Client: The target is the ribonuclease P protein component from Syntrophomonadaceae: MLNRMFRISKSKDYQHTYRNGLKIPGKYLIAYISANGMGKNRFGVVASKKVGNAVKRNKAKRRLRAIARESQGKLSQGHDIVMIARQSMVGADYNRIEKDFYTVMKKARLC

The starting nanobody is: QVQLVESGGGSVQAGGSLRLSCAASGRTSSIDAMAWFRQAPGKERENVAVILLIDGKTYYAESVKGRFTISRDNAKNTVYLQMNSLKPEDTAVYYCAADENEFPLRYGGNNADYWGQGTQVTVSS

Structure prediction before any mutation:
Amino acid sequence: MLNRMFRISKSKDYQHTYRNGLKIPGKYLIAYISANGMGKNRFGVVASKKVGNAVKRNKAKRRLRAIARESQGKLSQGHDIVMIARQSMVGADYNRIEKDFYTVMKKARLC
Amino acid sequence: QVQLVESGGGSVQAGGSLRLSCAASGRTSSIDAMAWFRQAPGKERENVAVILLIDGKTYYAESVKGRFTISRDNAKNTVYLQMNSLKPEDTAVYYCAADENEFPLRYGGNNADYWGQGTQVTVSS
């Protein structure tokens, strides 16, 4: 479970990231990334109704949160990172989603 | 690929009404949200109204609430903006926009996956 200290929790911070952030699409996720002026990265995870029912959406979100948690220490700090789970995540292998995450982070120059 | 074509722009006196249309064509089944933006001379483009295509929920900028209504006709892949009680401050180029994800537009984002070319609206005093 991603620690609350590393979560984007306020609607205004999601709004700021969507308005000002760099959009980087991946195969399994889309990231919006903005500088946050803090000494740490924070993550937001969302899944649209296209992913499926609540069970499928919660699973997709848990997998992205797990990947984000394991990325601590591997990324440049100081960014708010909103990740949108894509429908393609459904039934996809965890390792492929993780690889896609790091491809997206590399494009954003966070690793 | 989605193409968006706006129509219905023009000149009107203050207090008048206009209805803008945005026809979407191409791979429209992938679109989750559509929106209207506007850009007045010397100002940044602003999100004016959003409609979510799955459930029809709508969102508006405070400056247009109660005066503007976004709606759609699924059969024609067309989104409308009904603009009533127009003010000179509403003068702008109005752009239709669409996004494959609801969240950026729903939260007032200033960018989208697809854009129309815009239609001029001029409100004279």

Consultant: All structures and outcomes here come from computed predictions, not measurements of binding.

Client: The first round is D99Q/F103V/G109K/N110E. Binder F103 rests against target Y18, V46, A47, S48 and I84; binder G109 and N110 graze the target, and D99 has no stable contact. What happens?

Consultant: This is expected to be a much weaker binder. No reliable pose emerges. Shrinking F103 may empty a hydrophobic patch, but four simultaneous changes obscure the cause.

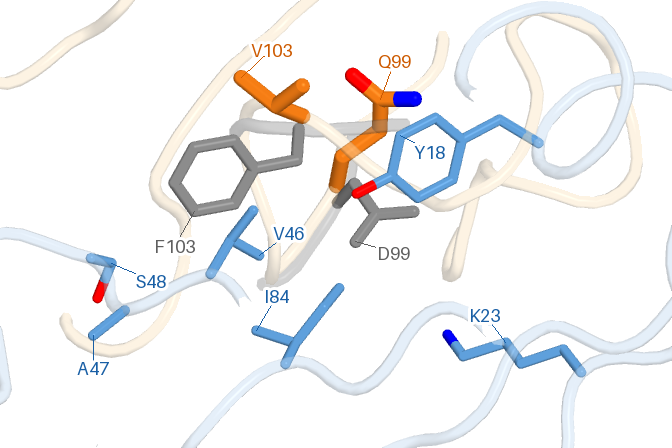
F103V/D99Q is overlaid on the parent's pose near target Y18, K23 and I84, with old side chains gray, new ones orange and target residues blue. Dashes in these pictures mark polar contacts in a single prediction; the discussion ignores those that don't recur across predictions.

Client: What about N110L? The asparagine only brushes target R19.

Consultant: Predicted binding is essentially unchanged, so the parent stays. Leucine lies against target R19, apparently adding little.

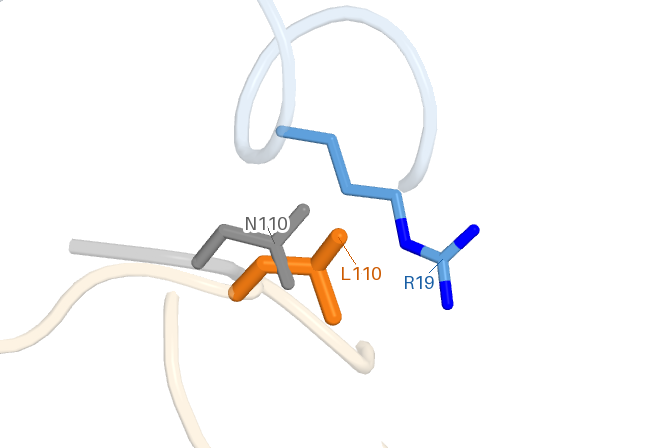
N110L is shown beside target R19.

Client: And E102K, where the glutamate has no lasting target contact?

Consultant: Expect a far weaker binder. It has no dependable pose, perhaps because this lysine- and arginine-rich surface repels the added positive charge.

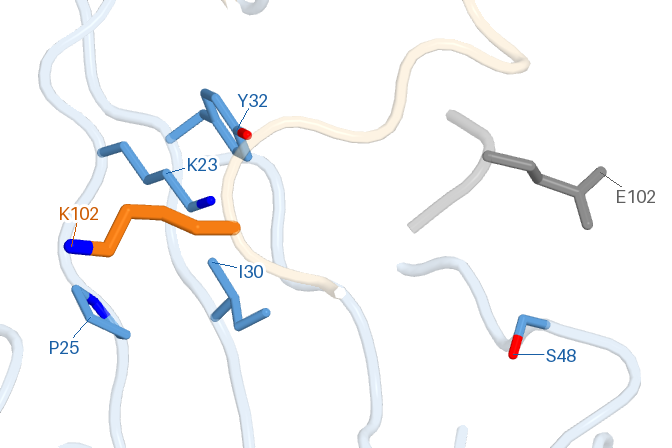
E102K is overlaid on the parent's pose near target K23, I30 and Y32.

Client: P104N replaces a proline touching target Y18 and Y32. How does it fare?

Consultant: It is expected to be a stronger binder and becomes the parent. Asparagine keeps the target Y32 contact, binder D99 forms a salt bridge with target K23, and the backbones of binder S29 and I31 replace S30 in hydrogen bonding to target K50. That resettling may outweigh the packing binder F103 loses.

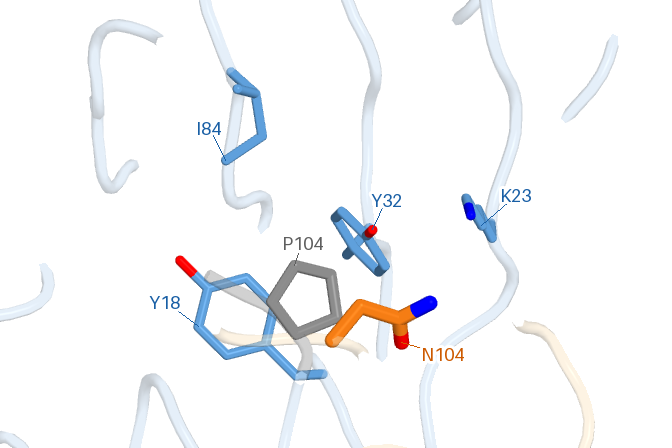
P104N appears with target Y18, K23, Y32 and I84.

Client: Next is I31T/E100Y. Binder I31 bonds through its backbone to target K50, while E100 touches target I30 and pairs with target R86.

Consultant: The prediction is a stronger binder, and both changes carry forward. T31 keeps the backbone bond. Y100 contacts target I30, K50 and R86 and hydrogen bonds to the target's Q87 backbone. Its broad ring plausibly helps, though this round doesn't separate the two changes.

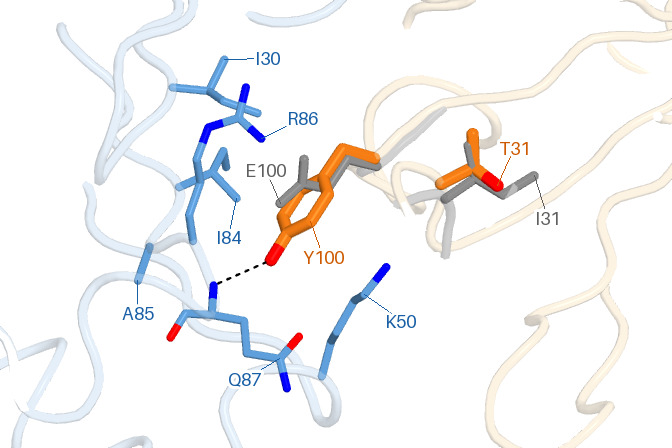
E100Y/I31T is shown with target I30, K50, R86 and Q87.

Client: What of D32E/Y100D/N101F/Y107F? Besides Y100, this alters D32, on target S48 and K50; N101, on target Y32 and I84; and Y107, on target Q15 and Y18.

Consultant: A much weaker binder is expected. E32 pairs with target K50, F101 reaches target I30 and R86, and F107 keeps its packing, but D100 holds nothing steadily and two backbone bonds to target K50 disappear. Those losses may dominate.

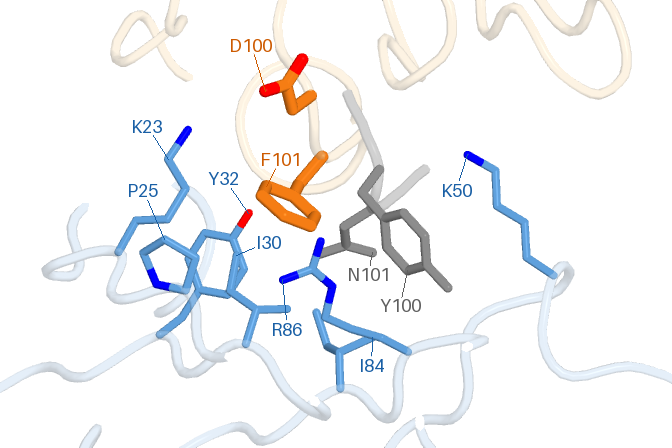
N101F/Y100D appears among target I30, Y32, I84 and R86.

Client: And T31R/Y100R/N101G/G108F? The first three hold the contacts just described, and G108 skims target Y18 and R19.

Consultant: That is predicted to be a far weaker binder, with no trustworthy pose. Two more arginines facing a basic surface are plausible culprits, but neither is isolated.

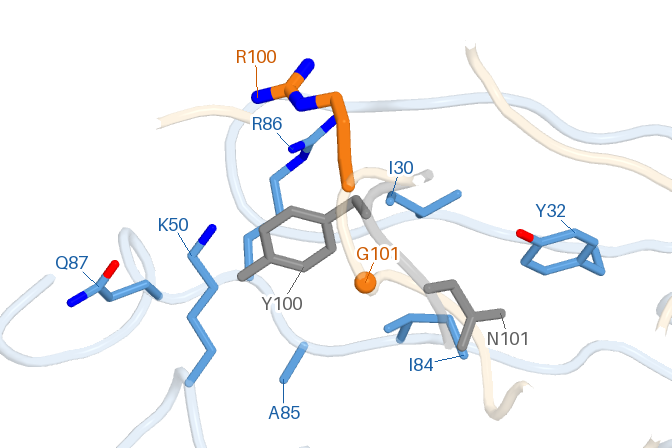
Y100R/N101G is overlaid on the parent's pose near target I30, Y32 and R86.

Client: Then comes S30N/L52N/N104P/Y107S. Binder S30 and L52 lack stable contacts, N104 touches target Y32, and Y107 lies against target Q15 and Y18.

Consultant: Expected to be a stronger binder, this becomes the parent. The restored proline meets target Y18, Y32 and I84, and S107 bonds through its backbone to target R19. N30 grazes target K50 and R86, and N52 grazes target K49. A closer loop fit may contribute, but this round alone can't assign credit.

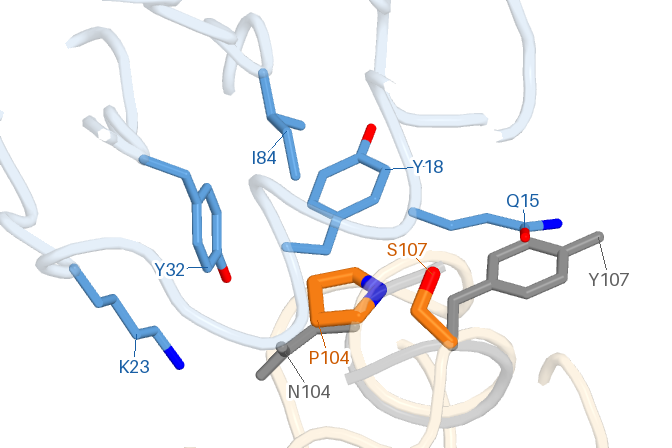
N104P/Y107S is shown with target Q15, Y18, Y32 and I84.

Client: How about N30G/D99T/E102Q/P104A? N30 and P104 sit as you describe, while D99 and E102 now form salt bridges with target K23 and K49, respectively.

Consultant: The expectation is a much weaker binder. No convincing pose remains; removing two acidic partners for target lysines could explain that, though the other changes may matter.

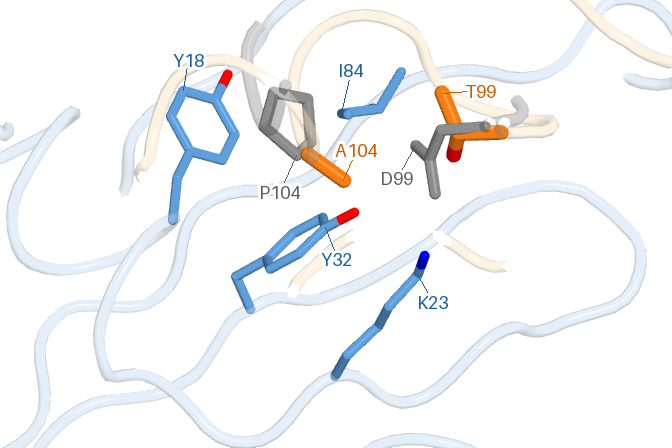
P104A/D99T is overlaid on the parent's pose near target Y18, K23 and Y32.

Client: Y100P replaces a tyrosine now contacting target I30, S48, I84, R86 and Q87. What follows?

Consultant: Neither a stronger nor a weaker binder is expected, so tyrosine stays. Proline keeps only target I30, but binder Y59 gains a hydrogen bond to target K49 and binder F103 reaches target I84, possibly compensating.

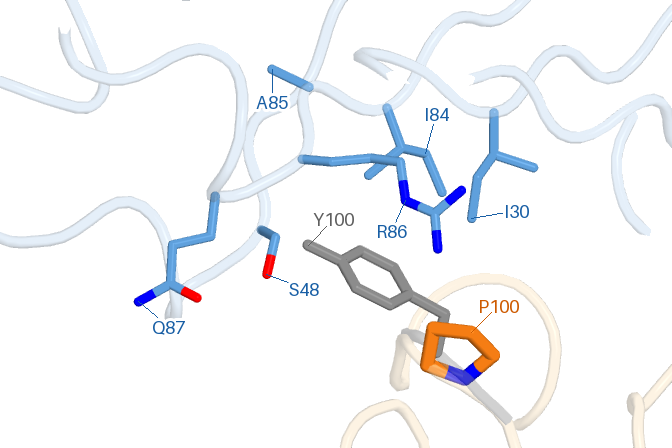
Y100P appears with target I30, S48, I84 and R86.

Client: And N52R/Y59M/F103L/N111S? N52 and Y59 brush target K49, F103 rests on target Y18 and V46, and N111 hydrogen bonds with target Y18 and K23.

Consultant: This variant is modelled as a far weaker binder, without a reliable pose. Added positive charge, a lost ring and lost hydrogen bonds are all candidate causes.

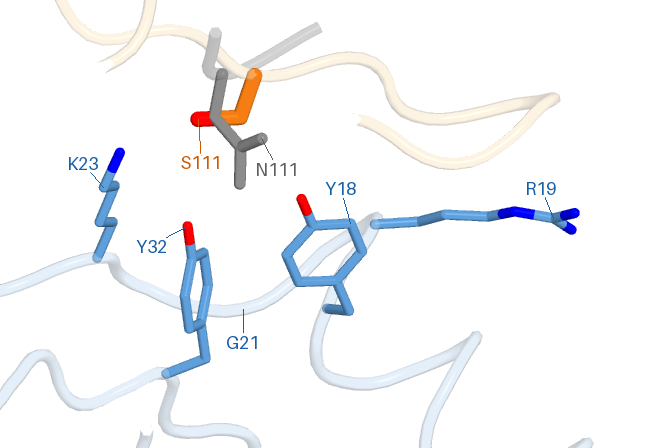
N111S is shown near target Y18, R19, G21 and K23.

Client: What does I54S do? The isoleucine leans on target K49 and K50.

Consultant: It gives what is expected to be a stronger binder, the new parent. Serine hardly reaches those lysines, while binder N52 settles against target K49. A small polar residue may suit this charged edge, although binder D32 loses its hydrogen bond and salt bridge, so contacts don't fully explain the gain.

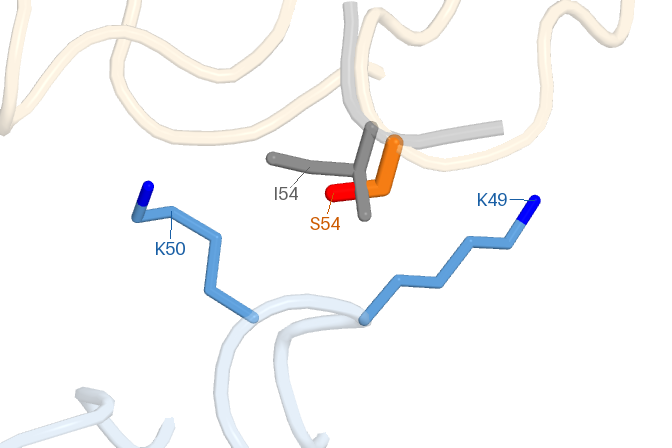
I54S appears beside target K49 and K50.

Client: And P104T, with the proline on target Y18, Y32 and I84?

Consultant: Expected binding stays about level, and proline remains. T104 and binder N101 hydrogen bond to target Y32, while binder F103 loses target V46. Polar contacts seem to offset lost packing.

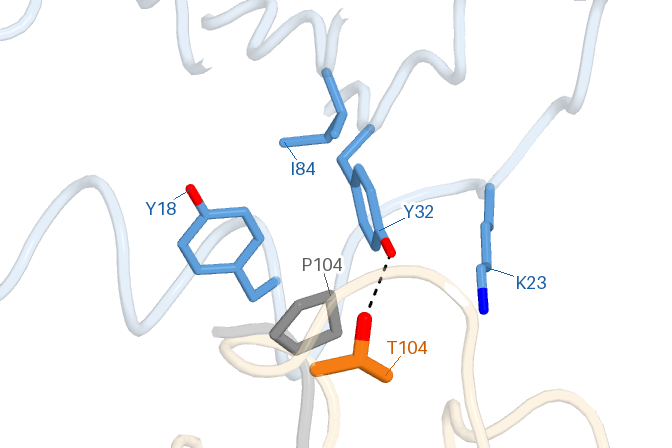
P104T is shown with target Y18, Y32 and I84.

Client: Next is N52L/Y100E. N52 lies against target K49, and Y100 covers the target patch around I30 and R86.

Consultant: A far weaker binder is predicted. E100 pairs with target R86 and bonds through its backbone to target K50, but L52 loses contact and binder E102 loses its bridge to target K49. Disruption around that lysine may be responsible.

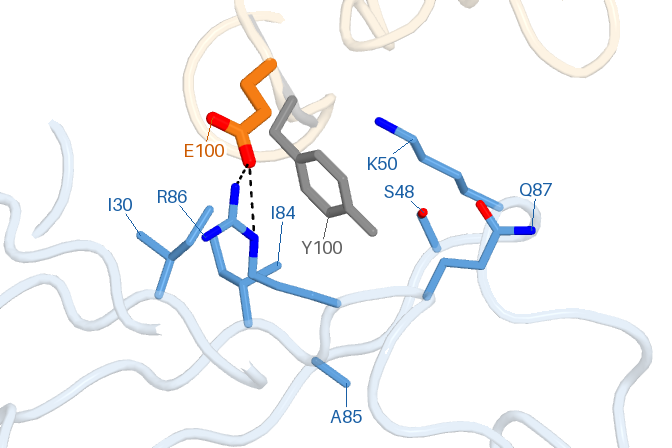
Y100E appears with target I30, K50, I84 and R86.

Client: What about G109W? The glycine just grazes target R19.

Consultant: Expect a much weaker binder. There is no credible pose, perhaps because the loop cannot accommodate tryptophan.

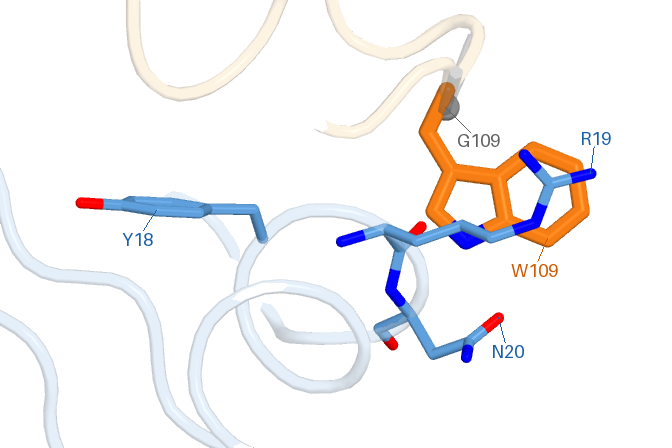
G109W is overlaid on the parent's pose near target Y18, R19 and N20.

Client: And G109K, at that same glycine by target R19?

Consultant: It too is expected to be a much weaker binder. Lysine hydrogen bonds to the backbones of target R19 and G21, but binder E44 loses its salt bridge to target R19. Both results suggest the loop needs glycine's small size or backbone freedom.

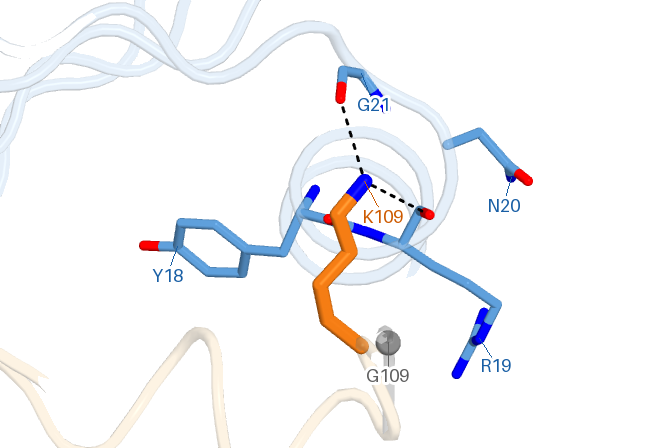
G109K is shown with target Y18, R19, N20 and G21.

Client: What happens with N52L alone, replacing the asparagine against target K49?

Consultant: The predicted result is a far weaker binder, lacking any dependable pose. This change could therefore account for the N52L/Y100E result by itself. A polar amide probably suits the lysine's surroundings better than leucine does.

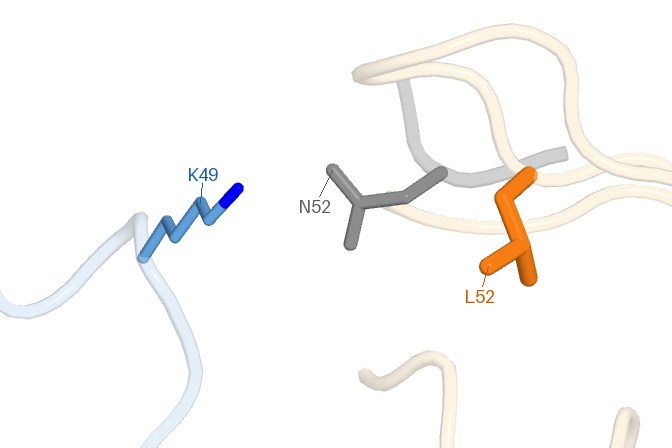
N52L appears beside target K49.

Client: And D32K, where the aspartate rests against target K50?

Consultant: A much weaker binder is expected, and its placement is uncertain. Repulsion from target K49 and K50 is the likely reason.

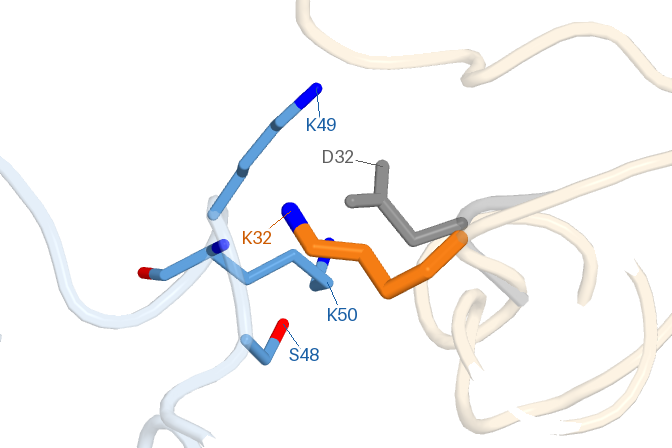
D32K is overlaid on the parent's pose near target S48, K49 and K50.

Client: How about S54N? The serine lightly touches target K49 and K50.

Consultant: It is expected to be a weaker binder, so serine stays. Asparagine presses on target K49 and binder D32 regains its bond to target S48, so contacts don't explain the decline. Since isoleucine also trails serine, small size may matter here.

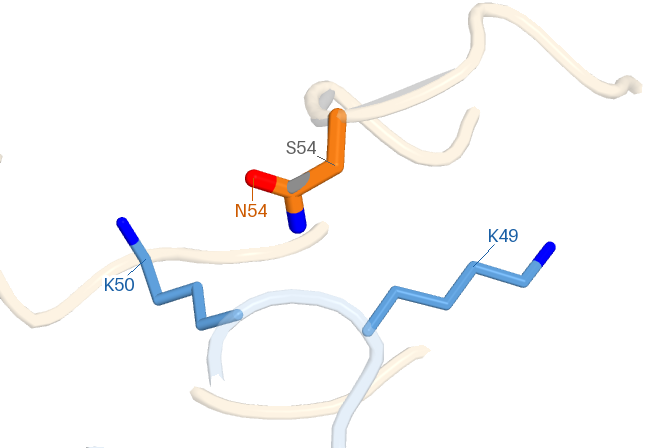
S54N is shown beside target K49 and K50.

Client: Which design comes out best overall?

Consultant: The one carrying S30N/I31T/L52N/I54S/E100Y/Y107S, expected to be a much stronger binder than the start: QVQLVESGGGSVQAGGSLRLSCAASGRTSNTDAMAWFRQAPGKERENVAVINLSDGKTYYAESVKGRFTISRDNAKNTVYLQMNSLKPEDTAVYYCAADYNEFPLRSGGNNADYWGQGTQVTVSS

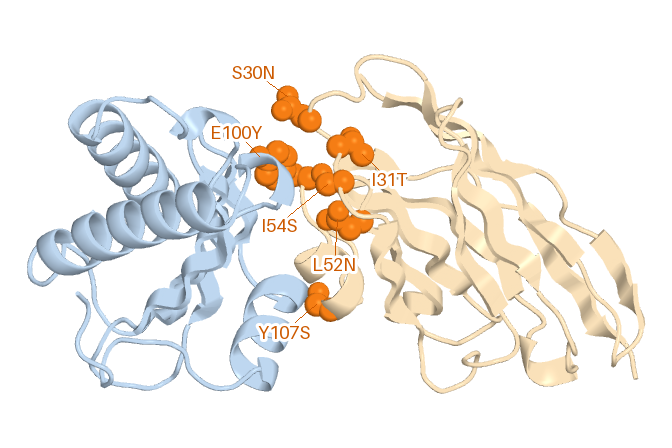
The final complex shows the target in pale blue and the binder in pale orange, with side chains that differ from the start as orange spheres.

Client: So what does this target want from a binder?

Consultant: The predictions favor acidic partners for its basic surface: binder D99 and D113 for target K23, binder D55 and E102 for target K49, binder E44 for target R19, and binder D32 beside target K50.

They also favor CDR3 packing, with binder F103 on target Y18 and V46, P104 on target Y32 and I84, and Y100 on target I30 and R86. There is some latitude, since binder position 100 tolerates proline and 104 accepts threonine or asparagine. The backbones of binder S107 and G108 hold target R19, and that of binder S29 holds target K50.

Near target K49, they prefer a polar asparagine at binder position 52 and a small serine at 54. Avoid leucine at 52, large side chains in place of G109, and turning the binder's acidic residues into lysines, even where they show no direct contact.